The target was the HypC/HybG/HupF family hydrogenase formation chaperone from the Terrabacteria group.

Target sequence: MCLGLPGRVVDVTPGTDLARVDVAGIVRDIDLGLLDGPFVPGDYVLIHSGFALERMTTEEARDALDVFAGGSVVGRDETSEGTTP

Starting antibody Fv, with heavy chain (HC) and light chain (LC) each numbered sequentially: VH: QVQLVQSGAEVKKPGASVKVSCKASGYTFTDYSIHWVRQAPGQGLEWMGYIHFAVGATKYHQNFKDRVTMTRDTSISTAYMELSRLRSDDTAVYYCARLKDEDSIDRTFAYWGQGTTVTVSS VL: DIVMSQSPSSLSASVGDRVTITCKSSQSIYISYSGKNYLAWYQQKPGKSPKLLIYWASTLESGVPDRFSGSGSGTDFTLTISSLQPEDFATYYCQQGYSGWTFGQGTKLEIK

Predicted structure:
Amino acid sequence: MCLGLPGRVVDVTPGTDLARVDVAGIVRDIDLGLLDGPFVPGDYVLIHSGFALERMTTEEARDALDVFAGGSVVGRDETSEGTTP
Amino acid sequence: QVQLVQSGAEVKKPGASVKVSCKASGYTFTDYSIHWVRQAPGQGLEWMGYIHFAVGATKYHQNFKDRVTMTRDTSISTAYMELSRLRSDDTAVYYCARLKDEDSIDRTFAYWGQGTTVTVSS
Amino acid sequence: DIVMSQSPSSLSASVGDRVTITCKSSQSIYISYSGKNYLAWYQQKPGKSPKLLIYWASTLESGVPDRFSGSGSGTDFTLTISSLQPEDFATYYCQQGYSGWTFGQGTKLEIK
């Protein structure tokens, strides 16, 4: 899977592939056409180049947002005493 | 700088398949989709679908969904469009195209291949 | 699909003329919070690939002469060439990118 940014669906535009998605605090138009719907506000998607590539669970999105917000070290999502930087 | 170079002209019989290639250069290939657009003689442009290079996911226009397959080979920066069960009305120039910017939501085709003529004759 | 209807289908004009081509979408292609219409204009000469002229209805693509301009919003859009040059005789297409991608049927601009 390609790495991208998590985004939270804010609103969907009926009759289009486009949705309003909050990407790192900025609401942008994102194409959801690669994914099966329906989408509702609060859903999370993985975004690359203006396209949503996959759905994210709420937990996956929160983990990814924690990484962006806090600069968390890779590997903390498993056991507590895994690897230290 | 950005270039899309397509394979040469094809002549096919009804019922056959055709596979057109589009080799990309001058940009990070995995950051973009490649779209396919065709134009029958004397007619307008018809969007067929796209493939997103990073994951290989596709979206096809409903008119082609049952007959088109779009693939890519990231190792050689090349996209492919295969159209099966060809009919005479599939005679057209087939273009690959890329959107203007990776982060842009303008959704416009700034870069086009030179086109590949496919002739389907009985 | 959003249907894009161009008018006229063809026209004849002379070098130096002002030309107006219209494009109408079957539904609005405007998004209010971004202030953008998902409308592009292309020029195509015989045997050549389309060339992007204008995106977001009115933004001129880099390298395109400023005699080309676009206007309109929602469903009604216009391409204007303020003073035709010999190289402007071509077919012109509008394209929406709001829901999928669809093109108008084209407007052929011929020398009179």

Every structure and binding effect described here was predicted by computation, not measured.

## Round 1: HC Ala57

Replacing HC alanine 57 with valine left predicted binding about the same, and the starting sequence remained the working design. Either side chain at this CDR-H2 position rested against target Leu34, so the extra bulk found no new partner. Contacts elsewhere shifted without net benefit.

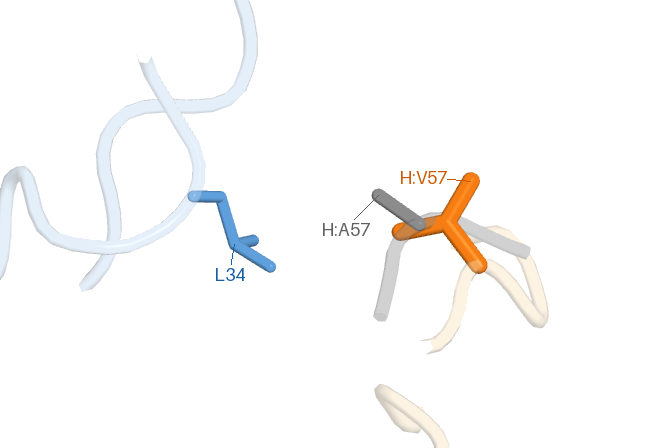
HC alanine 57 to valine beside target Leu34, with the old side chain gray, the new one orange and the target blue. Dashes in these pictures mark polar contacts in a single prediction; the description keeps to bonds found in a majority of the models.

## Round 2: HC Glu102

HC glutamate 102 to proline, in CDR-H3, ranked about level with the working design and was not kept. Glutamate had only grazed target Ser49 and Gly50, while proline settled against Ser49. Neither the closer fit nor the removal of a negative charge brought an evident gain.

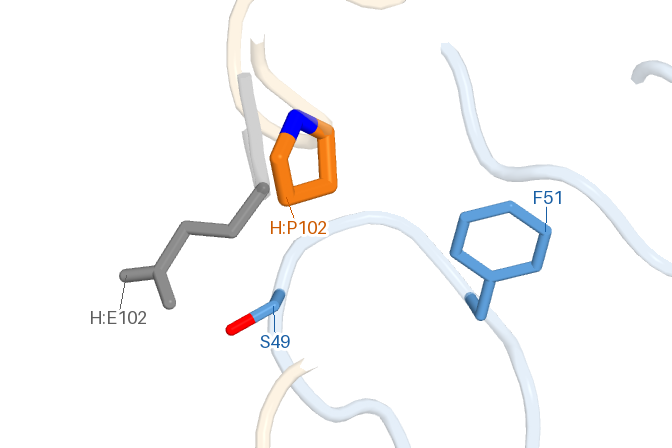
HC glutamate 102 to proline near target Ser49 and Phe51, with the old binder overlaid on the new pose.

## Round 3: HC His52

HC histidine 52 to isoleucine was predicted to strengthen binding greatly and entered the working design. In CDR-H2, histidine had lain against target His48, Phe51 and Leu53, of which isoleucine kept only Phe51. Meanwhile LC Tyr98 gained backbone hydrogen bonds to target Thr16 and Asp17. A nonpolar side chain may suit the phenylalanine ring better than a polar imidazole, or the benefit may have come from the accompanying change in fit.

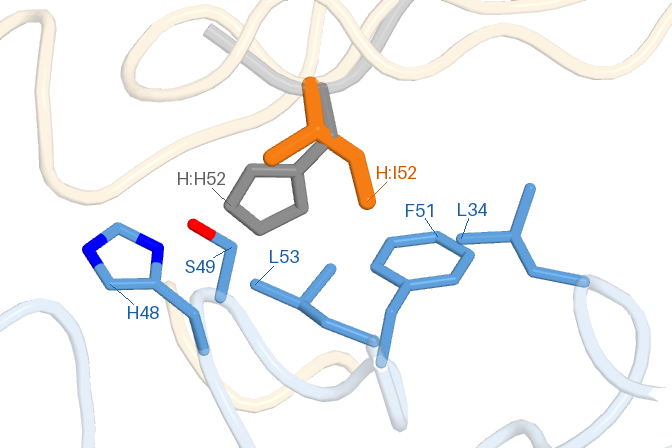
HC histidine 52 to isoleucine near target His48, Phe51 and Leu53, with the old binder overlaid on the new pose.

## Round 4: HC Glu102

Predicted binding was stronger with HC glutamate 102 to lysine, which was carried forward. Like glutamate, lysine only brushed target Ser49 and Gly50, so direct contacts did not explain the gain. Since uncharged proline had made no difference in the earlier background, a positive charge here may have helped against this acidic target.

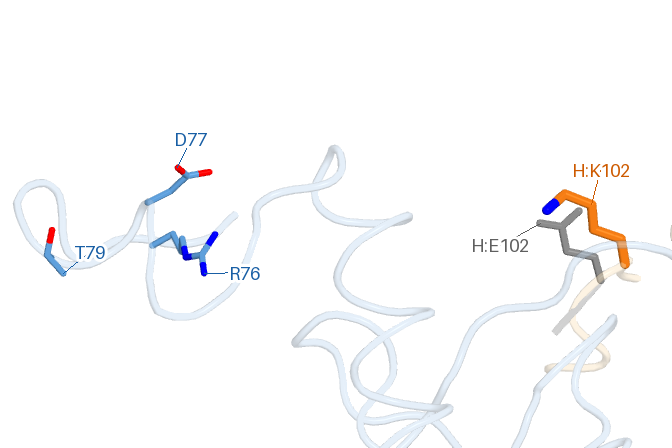
HC glutamate 102 to lysine, shown with target Arg76, Asp77 and Thr79.

## Round 5: HC Leu99, HC Arg107 and LC Tyr38

Together, HC leucine 99 to tryptophan, HC arginine 107 to asparagine and LC tyrosine 38 to lysine ranked far worse and were dropped. In CDR-H3, tryptophan made fuller contact with target Phe51, but asparagine lost the arginine's salt bridge to target Asp31 and its packing against Leu18. In CDR-L1, lysine formed a salt bridge to target Asp29, where tyrosine had hydrogen-bonded while also covering Leu18. The losses at target Leu18 and Asp31 plausibly outweighed the gains, though no replacement was tested alone.

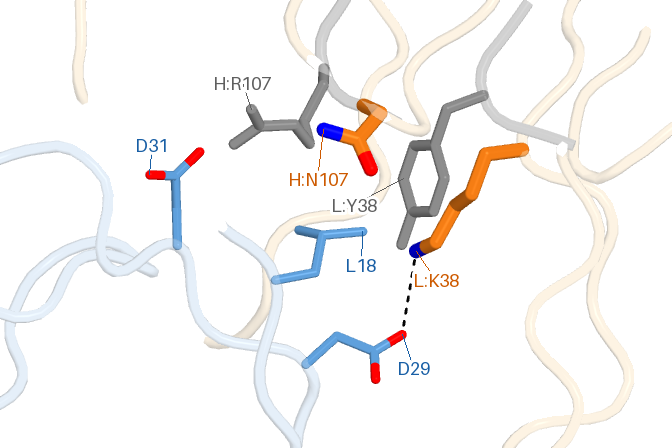
LC tyrosine 38 to lysine and HC arginine 107 to asparagine, with target Leu18, Asp29 and Asp31.

## Round 6: HC Leu99, HC Arg107 and LC Ser34

A variant combining HC leucine 99 to tyrosine, HC arginine 107 to glycine and LC serine 34 to arginine was predicted to bind far more weakly and was set aside. Neither new HC residue held a lasting contact with the target. The new CDR-L1 arginine turned a hydrogen bond with target Asp29 into a salt bridge. As in round 5, losing the hold of HC Arg107 on target Leu18 and Asp31 was a likely cost, although both variants also put an aromatic ring at HC 99.

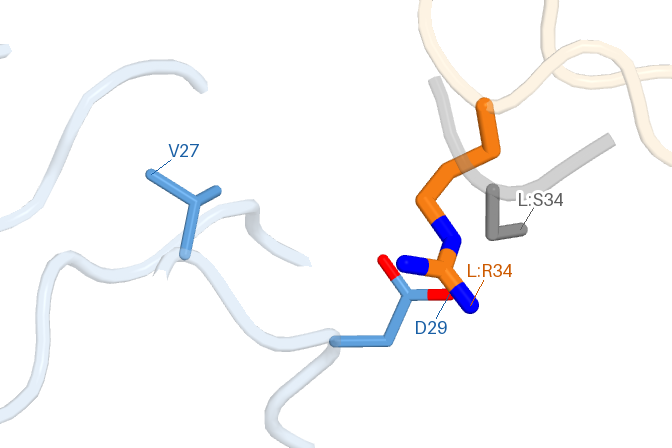
LC serine 34 to arginine beside target Val27 and Asp29.

## Round 7: HC Phe29

HC phenylalanine 29 to serine made no appreciable difference to predicted binding and was not adopted. Neither residue at this CDR-H1 position engaged the target steadily, which may be why so large a change in size was tolerated.

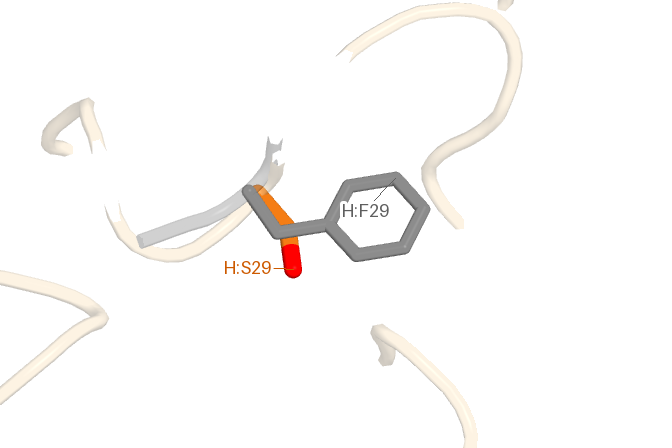
HC phenylalanine 29 to serine, with no target residue close enough to draw.

## Round 8: HC Phe29, Ile105 and Thr108

The combination of HC phenylalanine 29 to serine, isoleucine 105 to arginine and threonine 108 to valine ranked about the same, leaving the working design unchanged. None of the old residues had a stable target contact in that design. Of the new ones, only the CDR-H3 arginine reached the target, just skimming its Arg28.

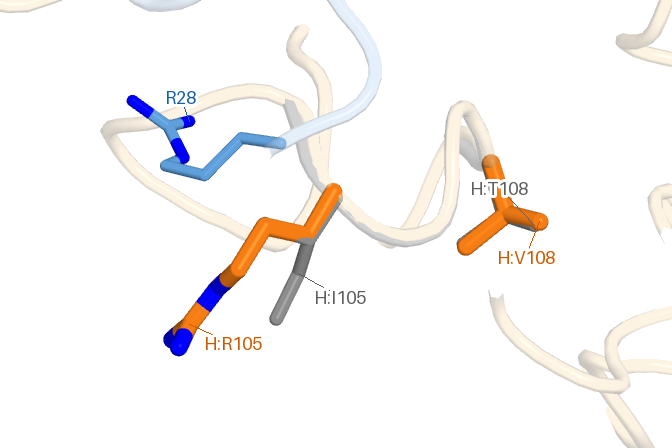
HC isoleucine 105 to arginine and threonine 108 to valine, with target Arg28.

## Round 9: HC Ser104

With HC serine 104 to alanine, predicted binding was essentially unchanged, and serine stayed. This CDR-H3 residue lost its hydrogen bond to the backbone of target Ser49 and made only glancing contacts, while HC Leu99 closed against target Phe51. The hydrogen bond was apparently either dispensable or offset by that packing.

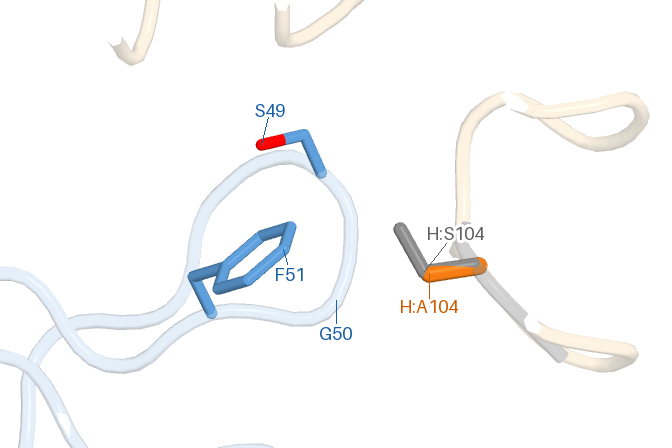
HC serine 104 to alanine near target Ser49, Gly50 and Phe51.

## Round 10: HC Ile105, Asp106 and Thr108

HC isoleucine 105 to arginine, aspartate 106 to threonine and threonine 108 to valine were jointly predicted to strengthen binding, and all three joined the working design. These CDR-H3 positions had lacked steady contacts, and afterwards only the arginine lightly touched target Asp29. Elsewhere, HC Ser33 met target Phe51 and HC Asp103 came close to target Asp29. Comparison with round 8 pointed to the replacement at HC 106, perhaps through lost negative charge or altered loop shape, but it may have needed the other two.

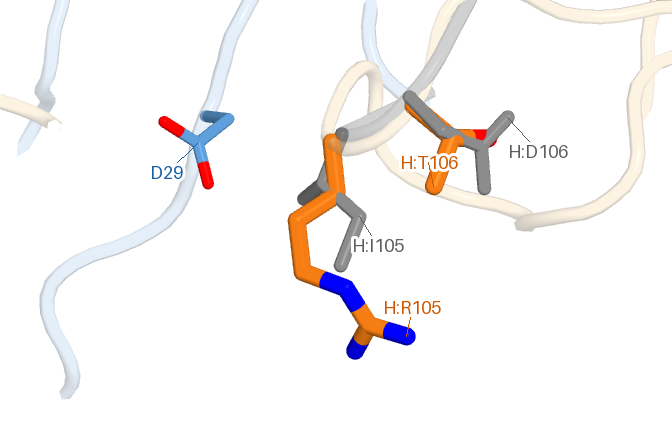
HC isoleucine 105 to arginine and aspartate 106 to threonine near target Asp29, with the old binder overlaid on the new pose.

## Round 11: LC Ile31

LC isoleucine 31 to histidine gave weaker predicted binding and was not retained. The CDR-L1 isoleucine had nestled against target Thr16 and Leu18. Histidine instead lay against target Arg20 and Asp29, hydrogen-bonding to the latter. The new polar contact seemingly did not repay the lost nonpolar packing.

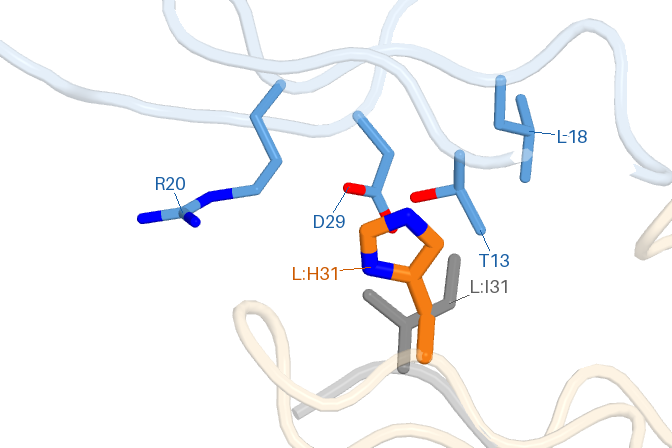
LC isoleucine 31 to histidine near target Leu18, Arg20 and Asp29, with the old binder overlaid on the new pose.

## Round 12: HC Asp31

The ranking hardly moved with HC aspartate 31 to serine, so the working design stood. Both residues sat at the edge of the interface in CDR-H1, just reaching target Ser49. Removing a negative charge from the binder was evidently not enough in itself.

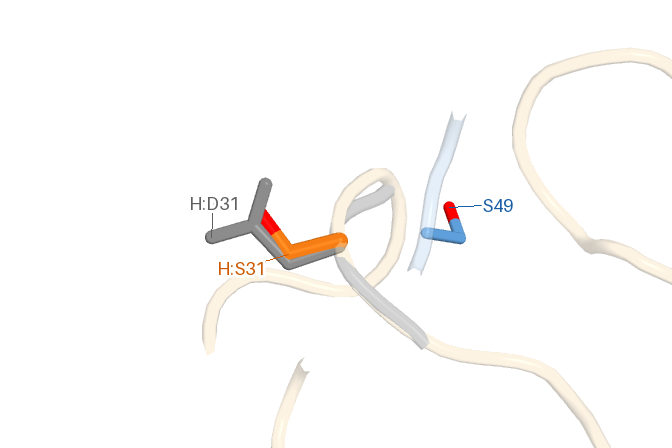
HC aspartate 31 to serine beside target Ser49.

## Round 13: HC Lys59

HC lysine 59 to phenylalanine was predicted to weaken binding sharply, and lysine was kept. The CDR-H2 lysine had rested against target Gly33 and hydrogen-bonded to its backbone. Phenylalanine touched target Gly33 and Leu34, but its ring could not donate that bond. This spot appeared to need a donor more than added hydrophobic surface.

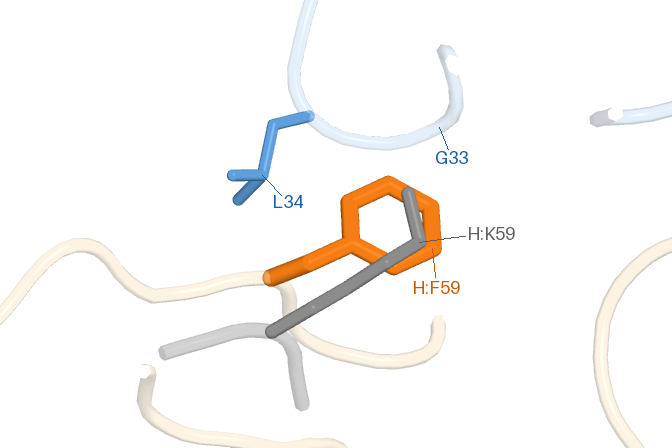
HC lysine 59 to phenylalanine beside target Gly33 and Leu34.

## Round 14: HC Asp103

Changing HC aspartate 103 to lysine made predicted binding much weaker, and the variant was discarded. The CDR-H3 aspartate had sat near the like-charged target Asp29, yet lysine formed no salt bridge there and only grazed target Asp29 and Gly50. Neighbouring HC Ser104 lost its hydrogen bonds to the backbones of those residues and its packing against target Ile30. Aspartate may have supported a loop shape worth more than relief from the repulsion.

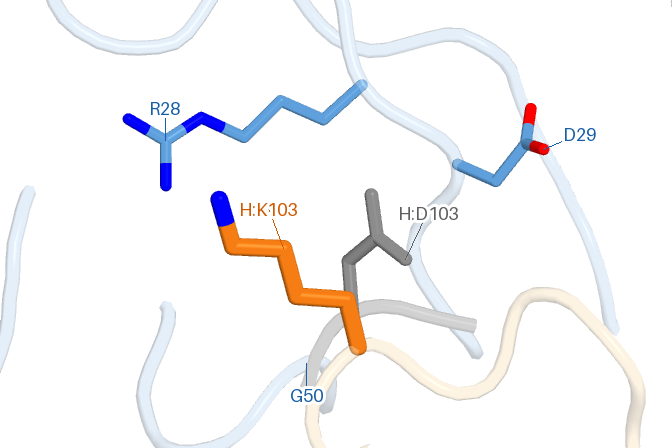
HC aspartate 103 to lysine near target Arg28, Asp29 and Gly50.

## Round 15: HC Tyr50, HC Ser104 and LC Gly100

HC tyrosine 50 to lysine, HC serine 104 to methionine and LC glycine 100 to tyrosine ranked far worse as a set, and none was kept. In CDR-H2, lysine traded packing against target Leu34 and Phe51 for a salt bridge to target Asp31. Methionine lay against target Asp31, Gly50 and Phe51 but lacked the serine's hydrogen bonds. In CDR-L3, the glycine's backbone bond to target Asp17 disappeared, and tyrosine engaged target Gly33 as HC Lys59 lost it. Any of these exchanges could have contributed.

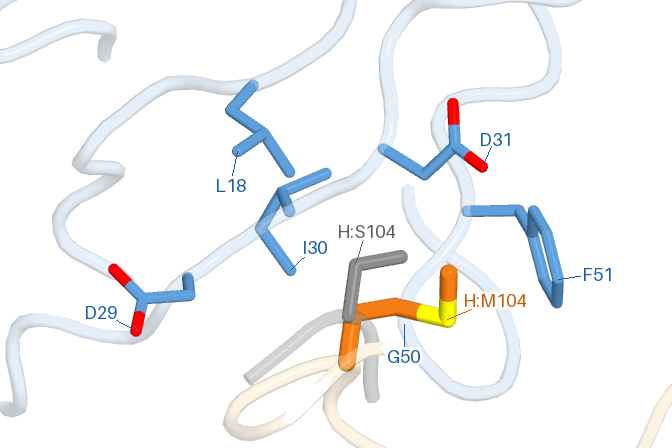
HC serine 104 to methionine near target Asp29, Ile30, Asp31, Gly50 and Phe51.

## Round 16: LC Tyr33

The variant with LC tyrosine 33 to tryptophan was predicted to bind about as tightly as the working design and was not taken forward. Both CDR-L1 rings covered target Asp11, Ala19 and Arg20. Tryptophan hydrogen-bonded to target Thr13 instead of the backbone of Leu18 and Ala19, suggesting that either large aromatic could serve.

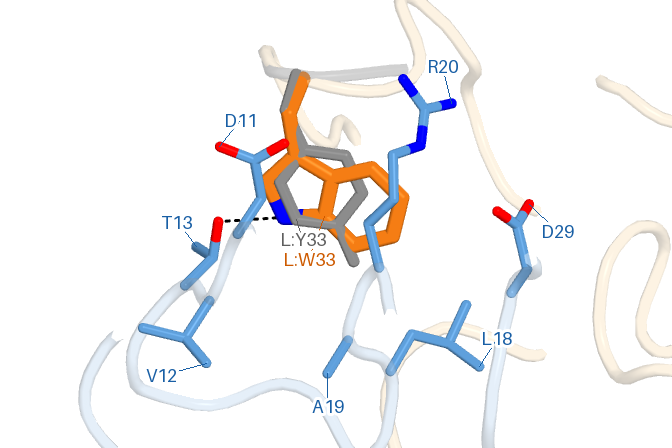
LC tyrosine 33 to tryptophan near target Asp11, Thr13, Leu18, Ala19 and Arg20.

## The final design

The working design from round 10 was the best overall and ranked far better than the start. It carried HC histidine 52 to isoleucine, glutamate 102 to lysine, isoleucine 105 to arginine, aspartate 106 to threonine and threonine 108 to valine. Its interface was modelled with confidence.

Final sequence: VH: QVQLVQSGAEVKKPGASVKVSCKASGYTFTDYSIHWVRQAPGQGLEWMGYIIFAVGATKYHQNFKDRVTMTRDTSISTAYMELSRLRSDDTAVYYCARLKDKDSRTRVFAYWGQGTTVTVSS VL: DIVMSQSPSSLSASVGDRVTITCKSSQSIYISYSGKNYLAWYQQKPGKSPKLLIYWASTLESGVPDRFSGSGSGTDFTLTISSLQPEDFATYYCQQGYSGWTFGQGTKLEIK

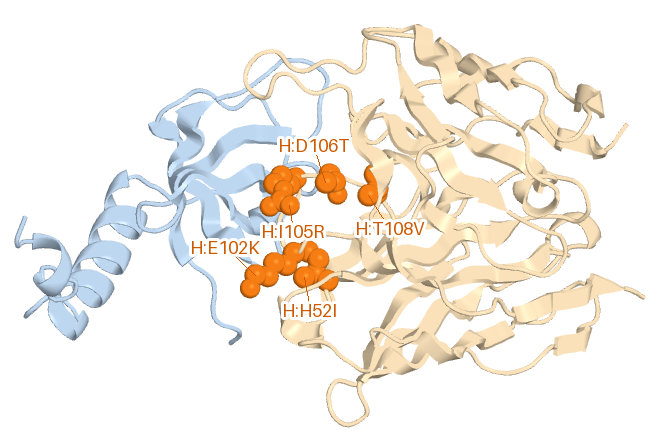
The final complex, with the target pale blue, the binder pale orange and side chains that differ from the start as orange spheres.

## What the predictions favored

Around target Leu34, Phe51 and Leu53, the predictions favored aromatic and nonpolar packing, supplied by HC Tyr50, Ile52 and Val55, with the clearest evidence for isoleucine at HC 52. Beside this patch, they preferred a hydrogen-bond donor, HC Lys59, for the backbone of target Gly33.

Target Leu18 was covered by LC Ile31, LC Tyr38 and HC Arg107, whose long, positive side chain also paired with target Asp17 and Asp31. Nearby, a large aromatic fitted at LC 33, while LC Tyr98 and Gly100 held the target loop from Pro14 to Asp17, largely through backbone hydrogen bonds. The preferred CDR-H3 had lysine at HC 102, aspartate at 103, a small residue at 104, and Arg105, Thr106 and Val108 as a group.

The predictions argued against phenylalanine at HC 59, histidine at LC 31, and combinations that removed HC Tyr50 or Arg107, even when new salt bridges formed. Despite the target's acidity, the value of positive charge depended on position: lysine was favored at HC 102 and strongly disfavored at HC 103.